# Mutating a nanobody against a DUF4326 domain-containing protein

The target is a DUF4326 domain-containing protein from Pseudomonadota: MNEPTTPFRVQLRRTKGWRMPPNTVKVDRSTRWGNPHPLDAYPREWPVDERRQRAQADFRADLEAGRLDFTAADVRRELWGKNLACWCPLPKPGESDDCHAAVLLEIAGSAGSDLAPQAQKRPDSQDRTTDQ

The starting nanobody, numbered sequentially, is: QVKLQQSGGGLVQPGGSLRLSCAASESIPGGYVMGWYRQAPGNQRELVATIDSDDIIDYADSVKGRFTISRDNAKNTVYLQMNNLEPGDTAVYYCNLEVYLGRGRSKKYWGQGTQVTVSS

All structures and binding outcomes here are computed predictions, not assay results.

## p.Ile56Phe

Binder Ile56, in CDR2, rests against target Trp87, Cys88 and Pro89. Does phenylalanine bind better or worse?

Far worse; predicted binding drops sharply, and no reliable pose emerges. The ring may be too bulky here. The starting design remains the template, the best design so far, on which each step builds.

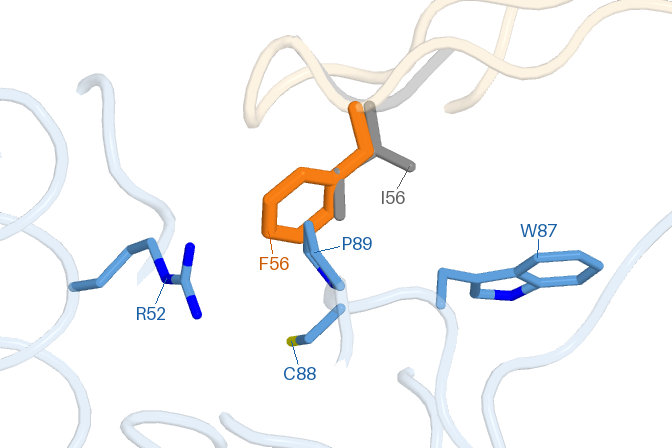
Binder p.Ile56Phe is shown near target Trp87 and Pro89, with the old side chain gray, the new orange and target residues blue. Throughout, dashed lines are the polar contacts of just the one model drawn; the text goes by what most predictions agree on, which may be fewer bonds.

## p.Ser53Leu, p.Asp54Ser and p.Tyr100Thr

In CDR2, Ser53 grazes target Arg29, Pro38 and Asp40, while Asp54 forms a salt bridge with target Arg29 and hydrogen-bonds to the Leu39 backbone. CDR3's Tyr100 lies against target Arg29 and Ser30. How does changing all three compare with the template?

The variant is predicted to bind far more weakly and cannot be placed confidently. Losing a charge pair or an aromatic surface could each hurt. The template stays.

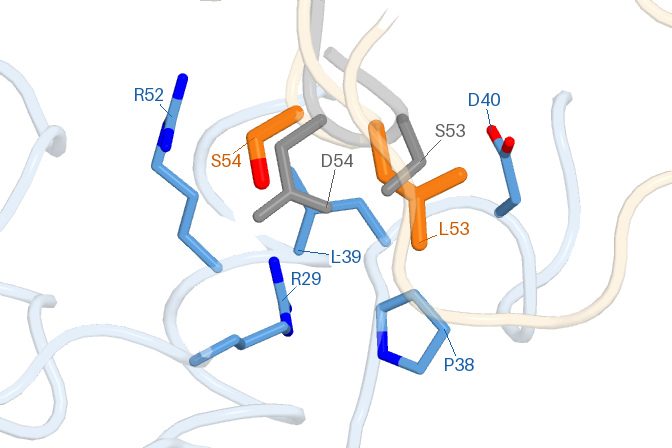
Binder p.Asp54Ser and p.Ser53Leu are laid onto the earlier pose near target Arg29, Leu39 and Asp40.

## p.Ser53His and p.Arg103Tyr

Binder Ser53 makes only glancing contact, while CDR3's Arg103 pairs with target Asp69. After both mutations, how well does the nanobody bind?

Probably far less well, by prediction, with no dependable pose. Either ring might fit poorly, and neither is kept.

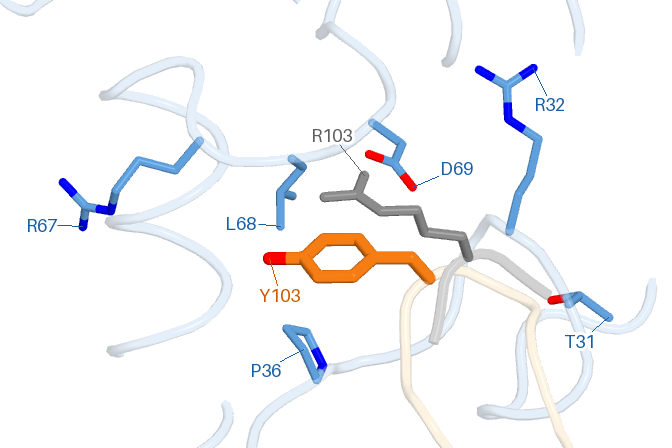
Binder p.Arg103Tyr appears with target Arg32 and Asp69.

## p.Asp55Glu

CDR2's Asp55 has no lasting target contact. Is the longer glutamate better or worse?

Better; predicted binding improves, and this becomes the template. Glu55 forms a salt bridge with target Arg51, though it also nears the like-charged Asp40. Binder Tyr32 gains a hydrogen bond to target Asp40, and binder Ser53 gains backbone bonds to target Leu39 and Asp40. Replacing aspartate may help the loop settle, so the bridge need not be the cause.

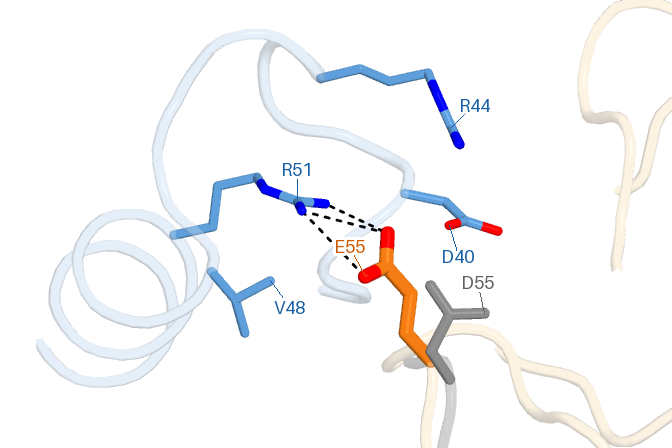
Binder p.Asp55Glu appears with target Asp40 and Arg51.

## p.Tyr100Trp

Binder Tyr100 lies against target Arg29 and Ser30. How does tryptophan compare?

Its modelled binding is far weaker, with no trustworthy placement. The double ring may not fit where tyrosine does. Tyr100 stays.

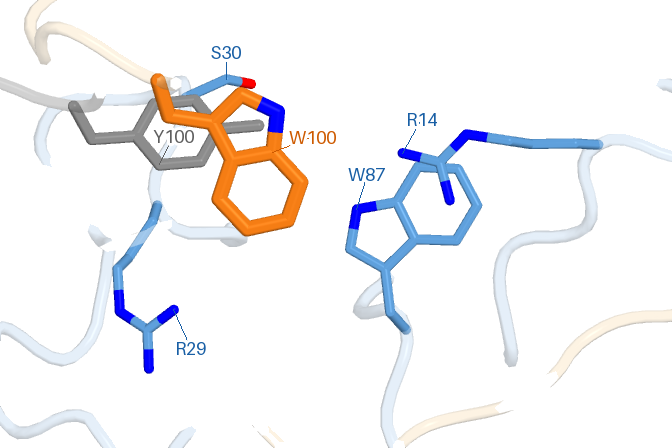
Binder p.Tyr100Trp appears with target Arg29 and Ser30.

## p.Pro29Ser and p.Arg103Gly

CDR1's Pro29 brushes target Pro38, and binder Arg103 bridges to target Asp69. How well does the double mutant bind?

Probably better than before, the prediction says, and both mutations join the template. Binder Ser29 holds no steady contact, and Gly103 only skims target Thr31, Arg32 and Asp69. The contacts do not explain the gain; freer loops or less positive charge near an arginine-rich surface might.

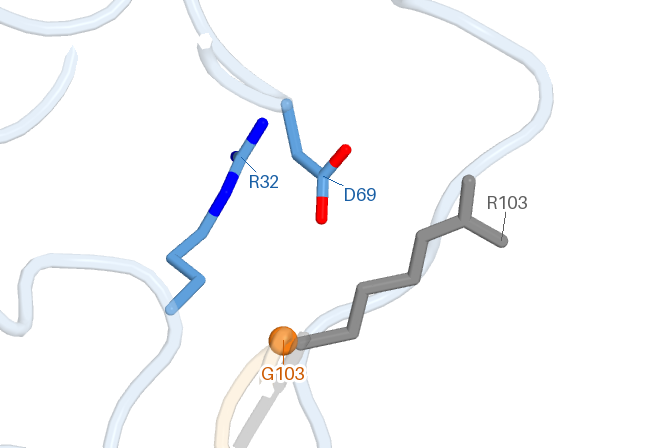
Binder p.Arg103Gly appears with target Arg32 and Asp69.

## p.Tyr59Leu and p.Tyr100Glu

CDR2's Tyr59 has no stable partner, while binder Tyr100 meets target Arg29 and Ser30. Is replacing both better or worse?

Far worse; computed binding falls, leaving no reliable pose. Lost packing at position 100 is plausible, but this step cannot separate the mutations. Both are dropped.

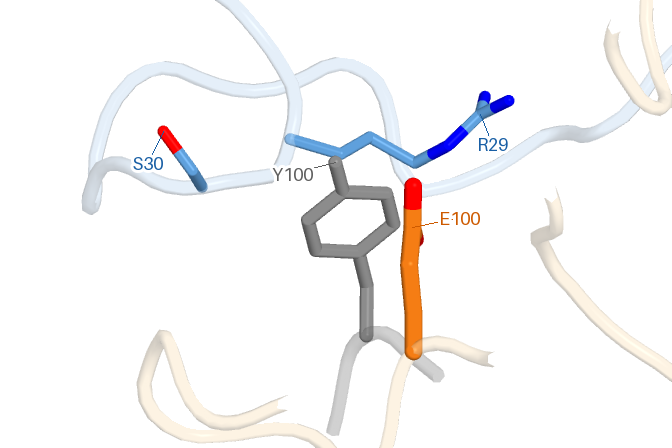
Binder p.Tyr100Glu appears with target Arg29 and Ser30.

## p.Ile56Trp

Binder Ile56 now rests on target Trp87 and Cys88. How does tryptophan compare with the template?

It is predicted to bind far more weakly, although it keeps those contacts and adds target Arg52 and Pro89. As with phenylalanine, a large ring seems a poor match: touching more residues need not mean fitting better. Ile56 stays.

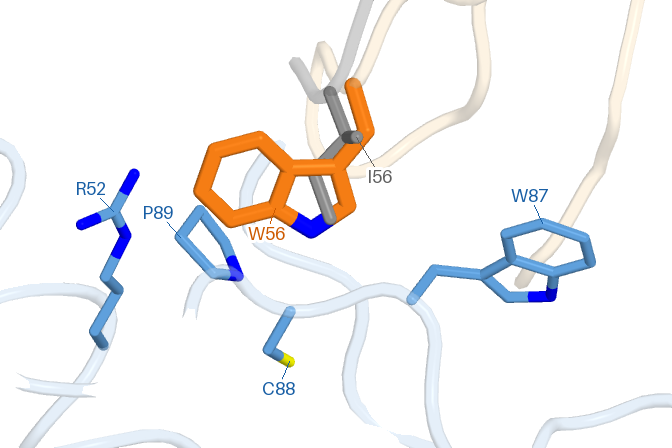
Binder p.Ile56Trp appears with target Arg52, Trp87, Cys88 and Pro89.

## p.Gly104Pro

CDR3's Gly104 shares a backbone hydrogen bond with target Thr31. With proline here, how well does the nanobody bind?

Probably far less well, as modelled. The bond disappears, and Pro104 merely grazes target Ser30. Proline lacks an amide hydrogen and restricts the backbone, either of which could explain the loss. Gly104 stays.

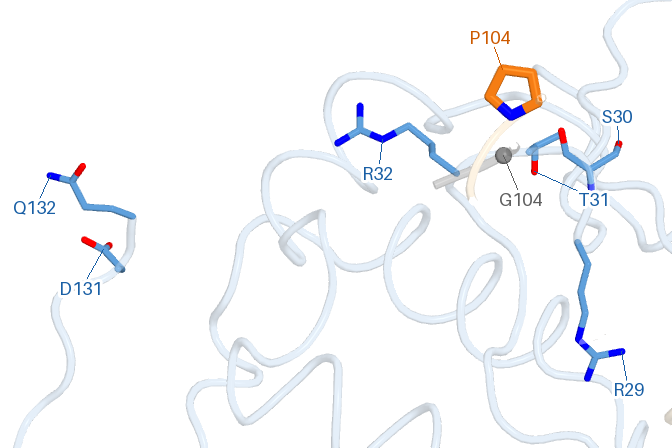
Binder p.Gly104Pro appears with target Ser30 and Thr31.

## p.Tyr32Ile, p.Ser53Asn and p.Tyr100Phe

CDR1's Tyr32 and the binder's Ser53 backbone both hydrogen-bond to target Asp40, while binder Tyr100 meets target Arg29 and Ser30. Is this combination better or worse?

Far worse; predicted binding drops, and the template stands. Ile32 loses its bond, Asn53 keeps its own while pressing on target Pro38 and Asp40, and Phe100 retains the ring's contacts. Binder Glu55 also leaves target Asp40. The lost bond, crowding at 53 or the missing hydroxyl at 100 could be responsible.

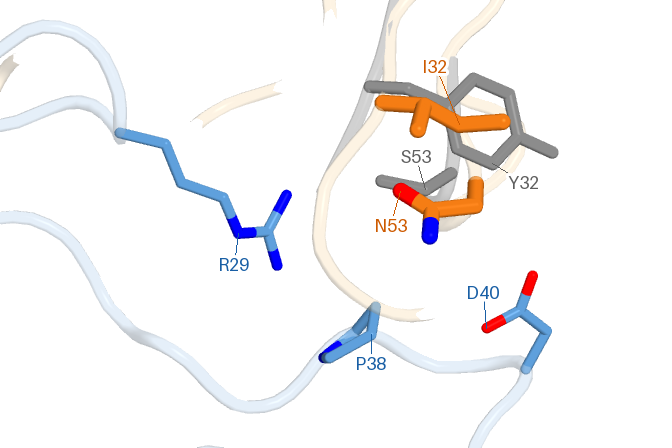
Binder p.Ser53Asn and p.Tyr32Ile appear with target Pro38 and Asp40.

## p.Lys108Glu

CDR3's Lys108 makes no sustained target contact. How does reversing its charge affect binding?

The variant is expected to bind much as the template does. Glu108 also finds no partner, which probably explains the indifference. Lys108 stays.

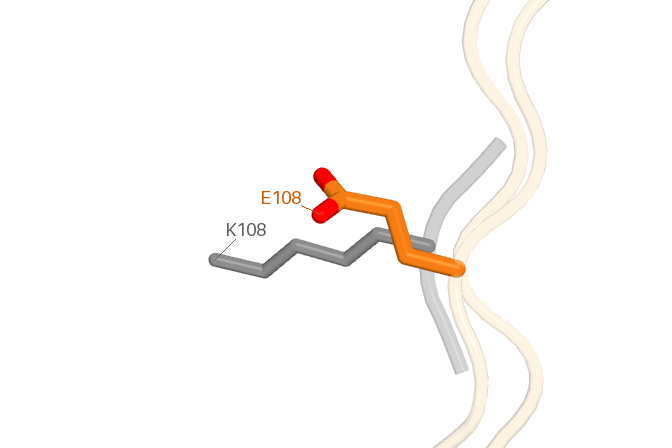
Binder p.Lys108Glu appears with no target residue close enough to draw.

## p.Ser53Thr, p.Tyr59Phe and p.Gly103Asn

On the binder, Ser53 bonds to the target Asp40 backbone, Tyr59 lacks steady contact, and Gly103 skims target Thr31, Arg32 and Asp69. How well does this triple mutant bind?

Probably less well, by prediction, so it is set aside. Thr53 rests on target Asp40 and adds a backbone bond to Leu39, Phe59 brushes target Thr15, and Asn103 meets target Asp69. Elsewhere, binder Tyr32 loses its bond to target Asp40, and binder Asp58 its bridge to target Arg14. Those losses may outweigh the gains.

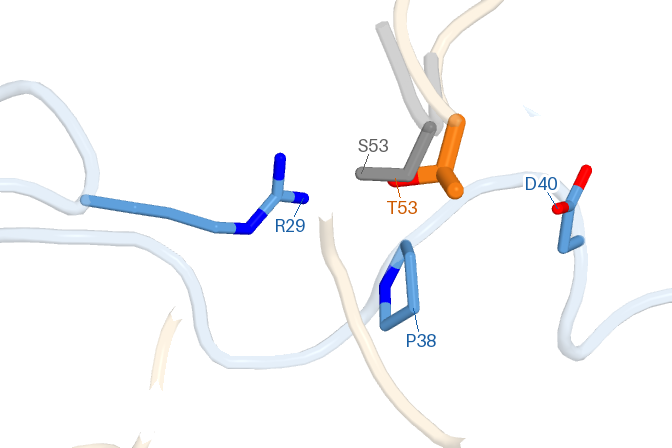
Binder p.Ser53Thr appears with target Pro38 and Asp40.

## p.Tyr100Glu

Binder Tyr100 sits against target Arg29 and Ser30. Is glutamate, on its own, better or worse?

Far worse; predicted binding falls, again without a reliable pose. This mutation alone is enough for a large loss, suggesting that a charge opposite to arginine's cannot replace tyrosine's shape. Tyr100 stays.

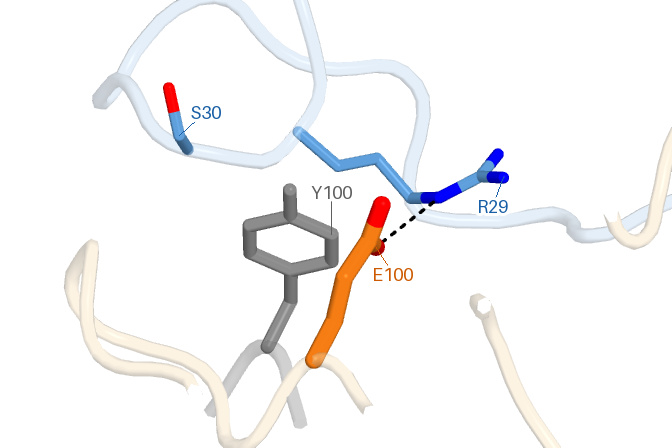
Binder p.Tyr100Glu is drawn beside target Arg29 and Ser30.

## p.Asp58Glu

CDR2's Asp58 lies against target Arg14 and forms a salt bridge with it. How does a longer acid compare?

It is predicted to bind more tightly and becomes the template. Glu58 keeps the bridge, and adds contact with target Arg13 and a hydrogen bond to the Arg14 backbone. The extra methylene probably improves its reach.

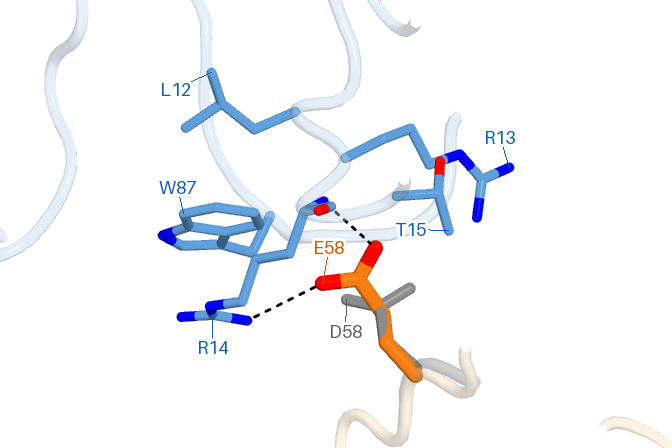
Binder p.Asp58Glu appears with target Arg13 and Arg14.

## p.Glu58Gln

Binder Glu58 touches target Arg13 and pairs with Arg14. How well does its neutral counterpart bind?

Probably less well, as computed. Gln58 hydrogen-bonds to the backbones of target Leu12 and Arg14 and contacts Trp87, but the salt bridge is gone. Charge seems to matter alongside length, and Glu58 stays.

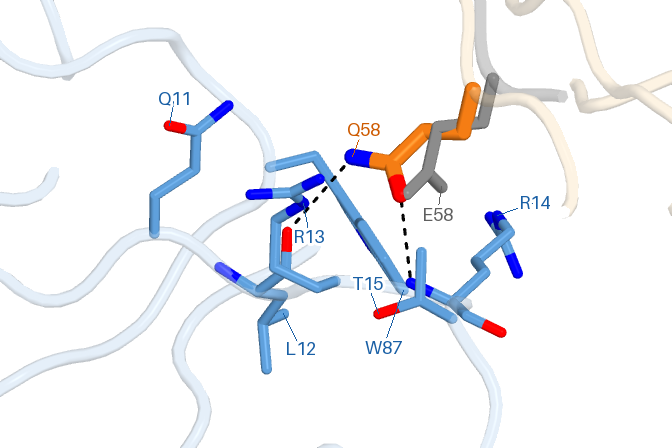
Binder p.Glu58Gln appears with target Leu12, Arg14 and Trp87.

## p.Glu55Asn

Binder Glu55 bridges to target Arg51 while lying near Asp40. Is asparagine better or worse?

Neither; predicted binding is about the same. Asn55 has no steady contact, so losing an attraction and a repulsion together may roughly cancel out. The template keeps Glu55.

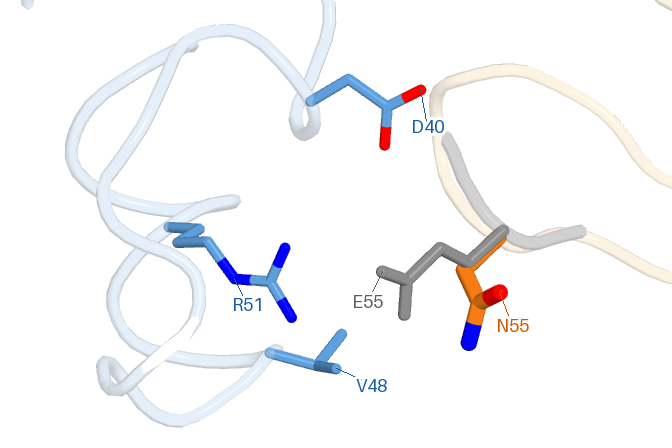
Binder p.Glu55Asn appears with target Asp40 and Arg51.

## p.Tyr32Phe, p.Ser53Thr and p.Lys107Glu

Binder Tyr32 hydrogen-bonds to target Asp40, binder Ser53 bonds to the target backbone at Leu39 and Asp40, and CDR3's Lys107 has no stable partner. How does this variant compare with the template?

It is predicted to bind more tightly, and all three mutations are kept. Thr53 retains the backbone bonds and nestles against target Asp40, while Phe32 and Glu107 make no steady contact. Binder Leu47 now reaches target Thr15, and binder Asp54 gains a backbone hydrogen bond to target Arg52. Snugger packing or a more negative charge may help, but no mutation is isolated, and Thr53 also appeared in a variant that fared worse.

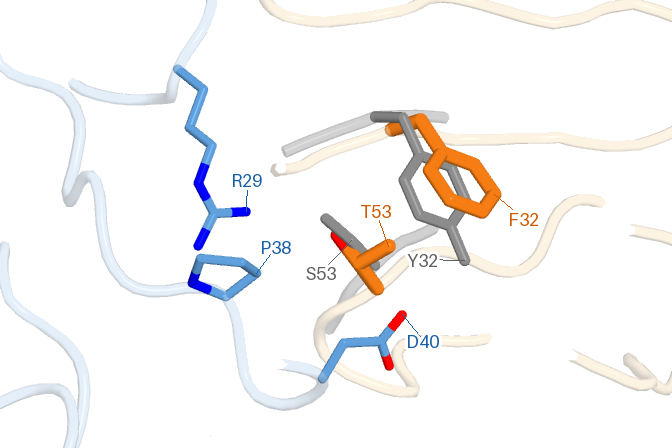
Binder p.Ser53Thr and p.Tyr32Phe appear with target Pro38 and Asp40.

## What this target wants

The best design, predicted to bind far better than the start, carries p.Pro29Ser, p.Tyr32Phe, p.Ser53Thr, p.Asp55Glu, p.Asp58Glu, p.Arg103Gly and p.Lys107Glu: QVKLQQSGGGLVQPGGSLRLSCAASESISGGFVMGWYRQAPGNQRELVATIDTDEIIEYADSVKGRFTISRDNAKNTVYLQMNNLEPGDTAVYYCNLEVYLGGGRSEKYWGQGTQVTVSS

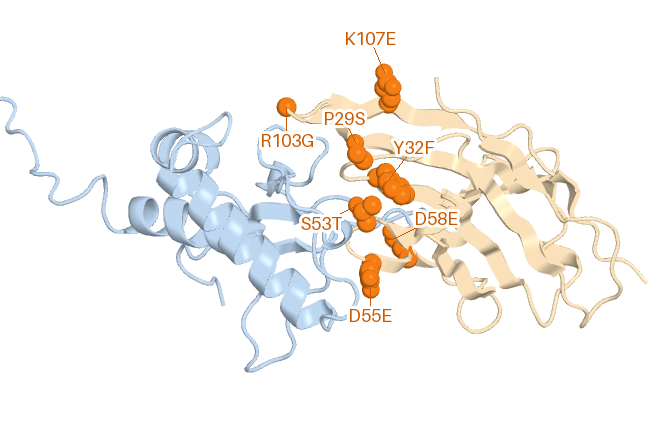
The final complex shows the target in pale blue, the binder in pale orange and side chains changed from the start as orange spheres.

The predictions favor an acidic CDR2 facing the target's arginines: Asp54 at target Arg29, and Glu58, with both reach and charge, at target Arg14. Binder position 55 accepts glutamate or asparagine, and a small residue at 53 pairs with the target backbone at Leu39 and Asp40. Packing comes from binder Ile56 on target Trp87 and Pro89, and binder Tyr100 on target Arg29 and Ser30. In the framework, Leu47 meets target Arg14 and Thr15, and Arg71 bridges to target Asp40.

The bridge to target Asp69 appears dispensable. The predictions argue against large aromatic rings at binder position 56, glutamine at 58, tryptophan or glutamate at 100, and proline in place of Gly104.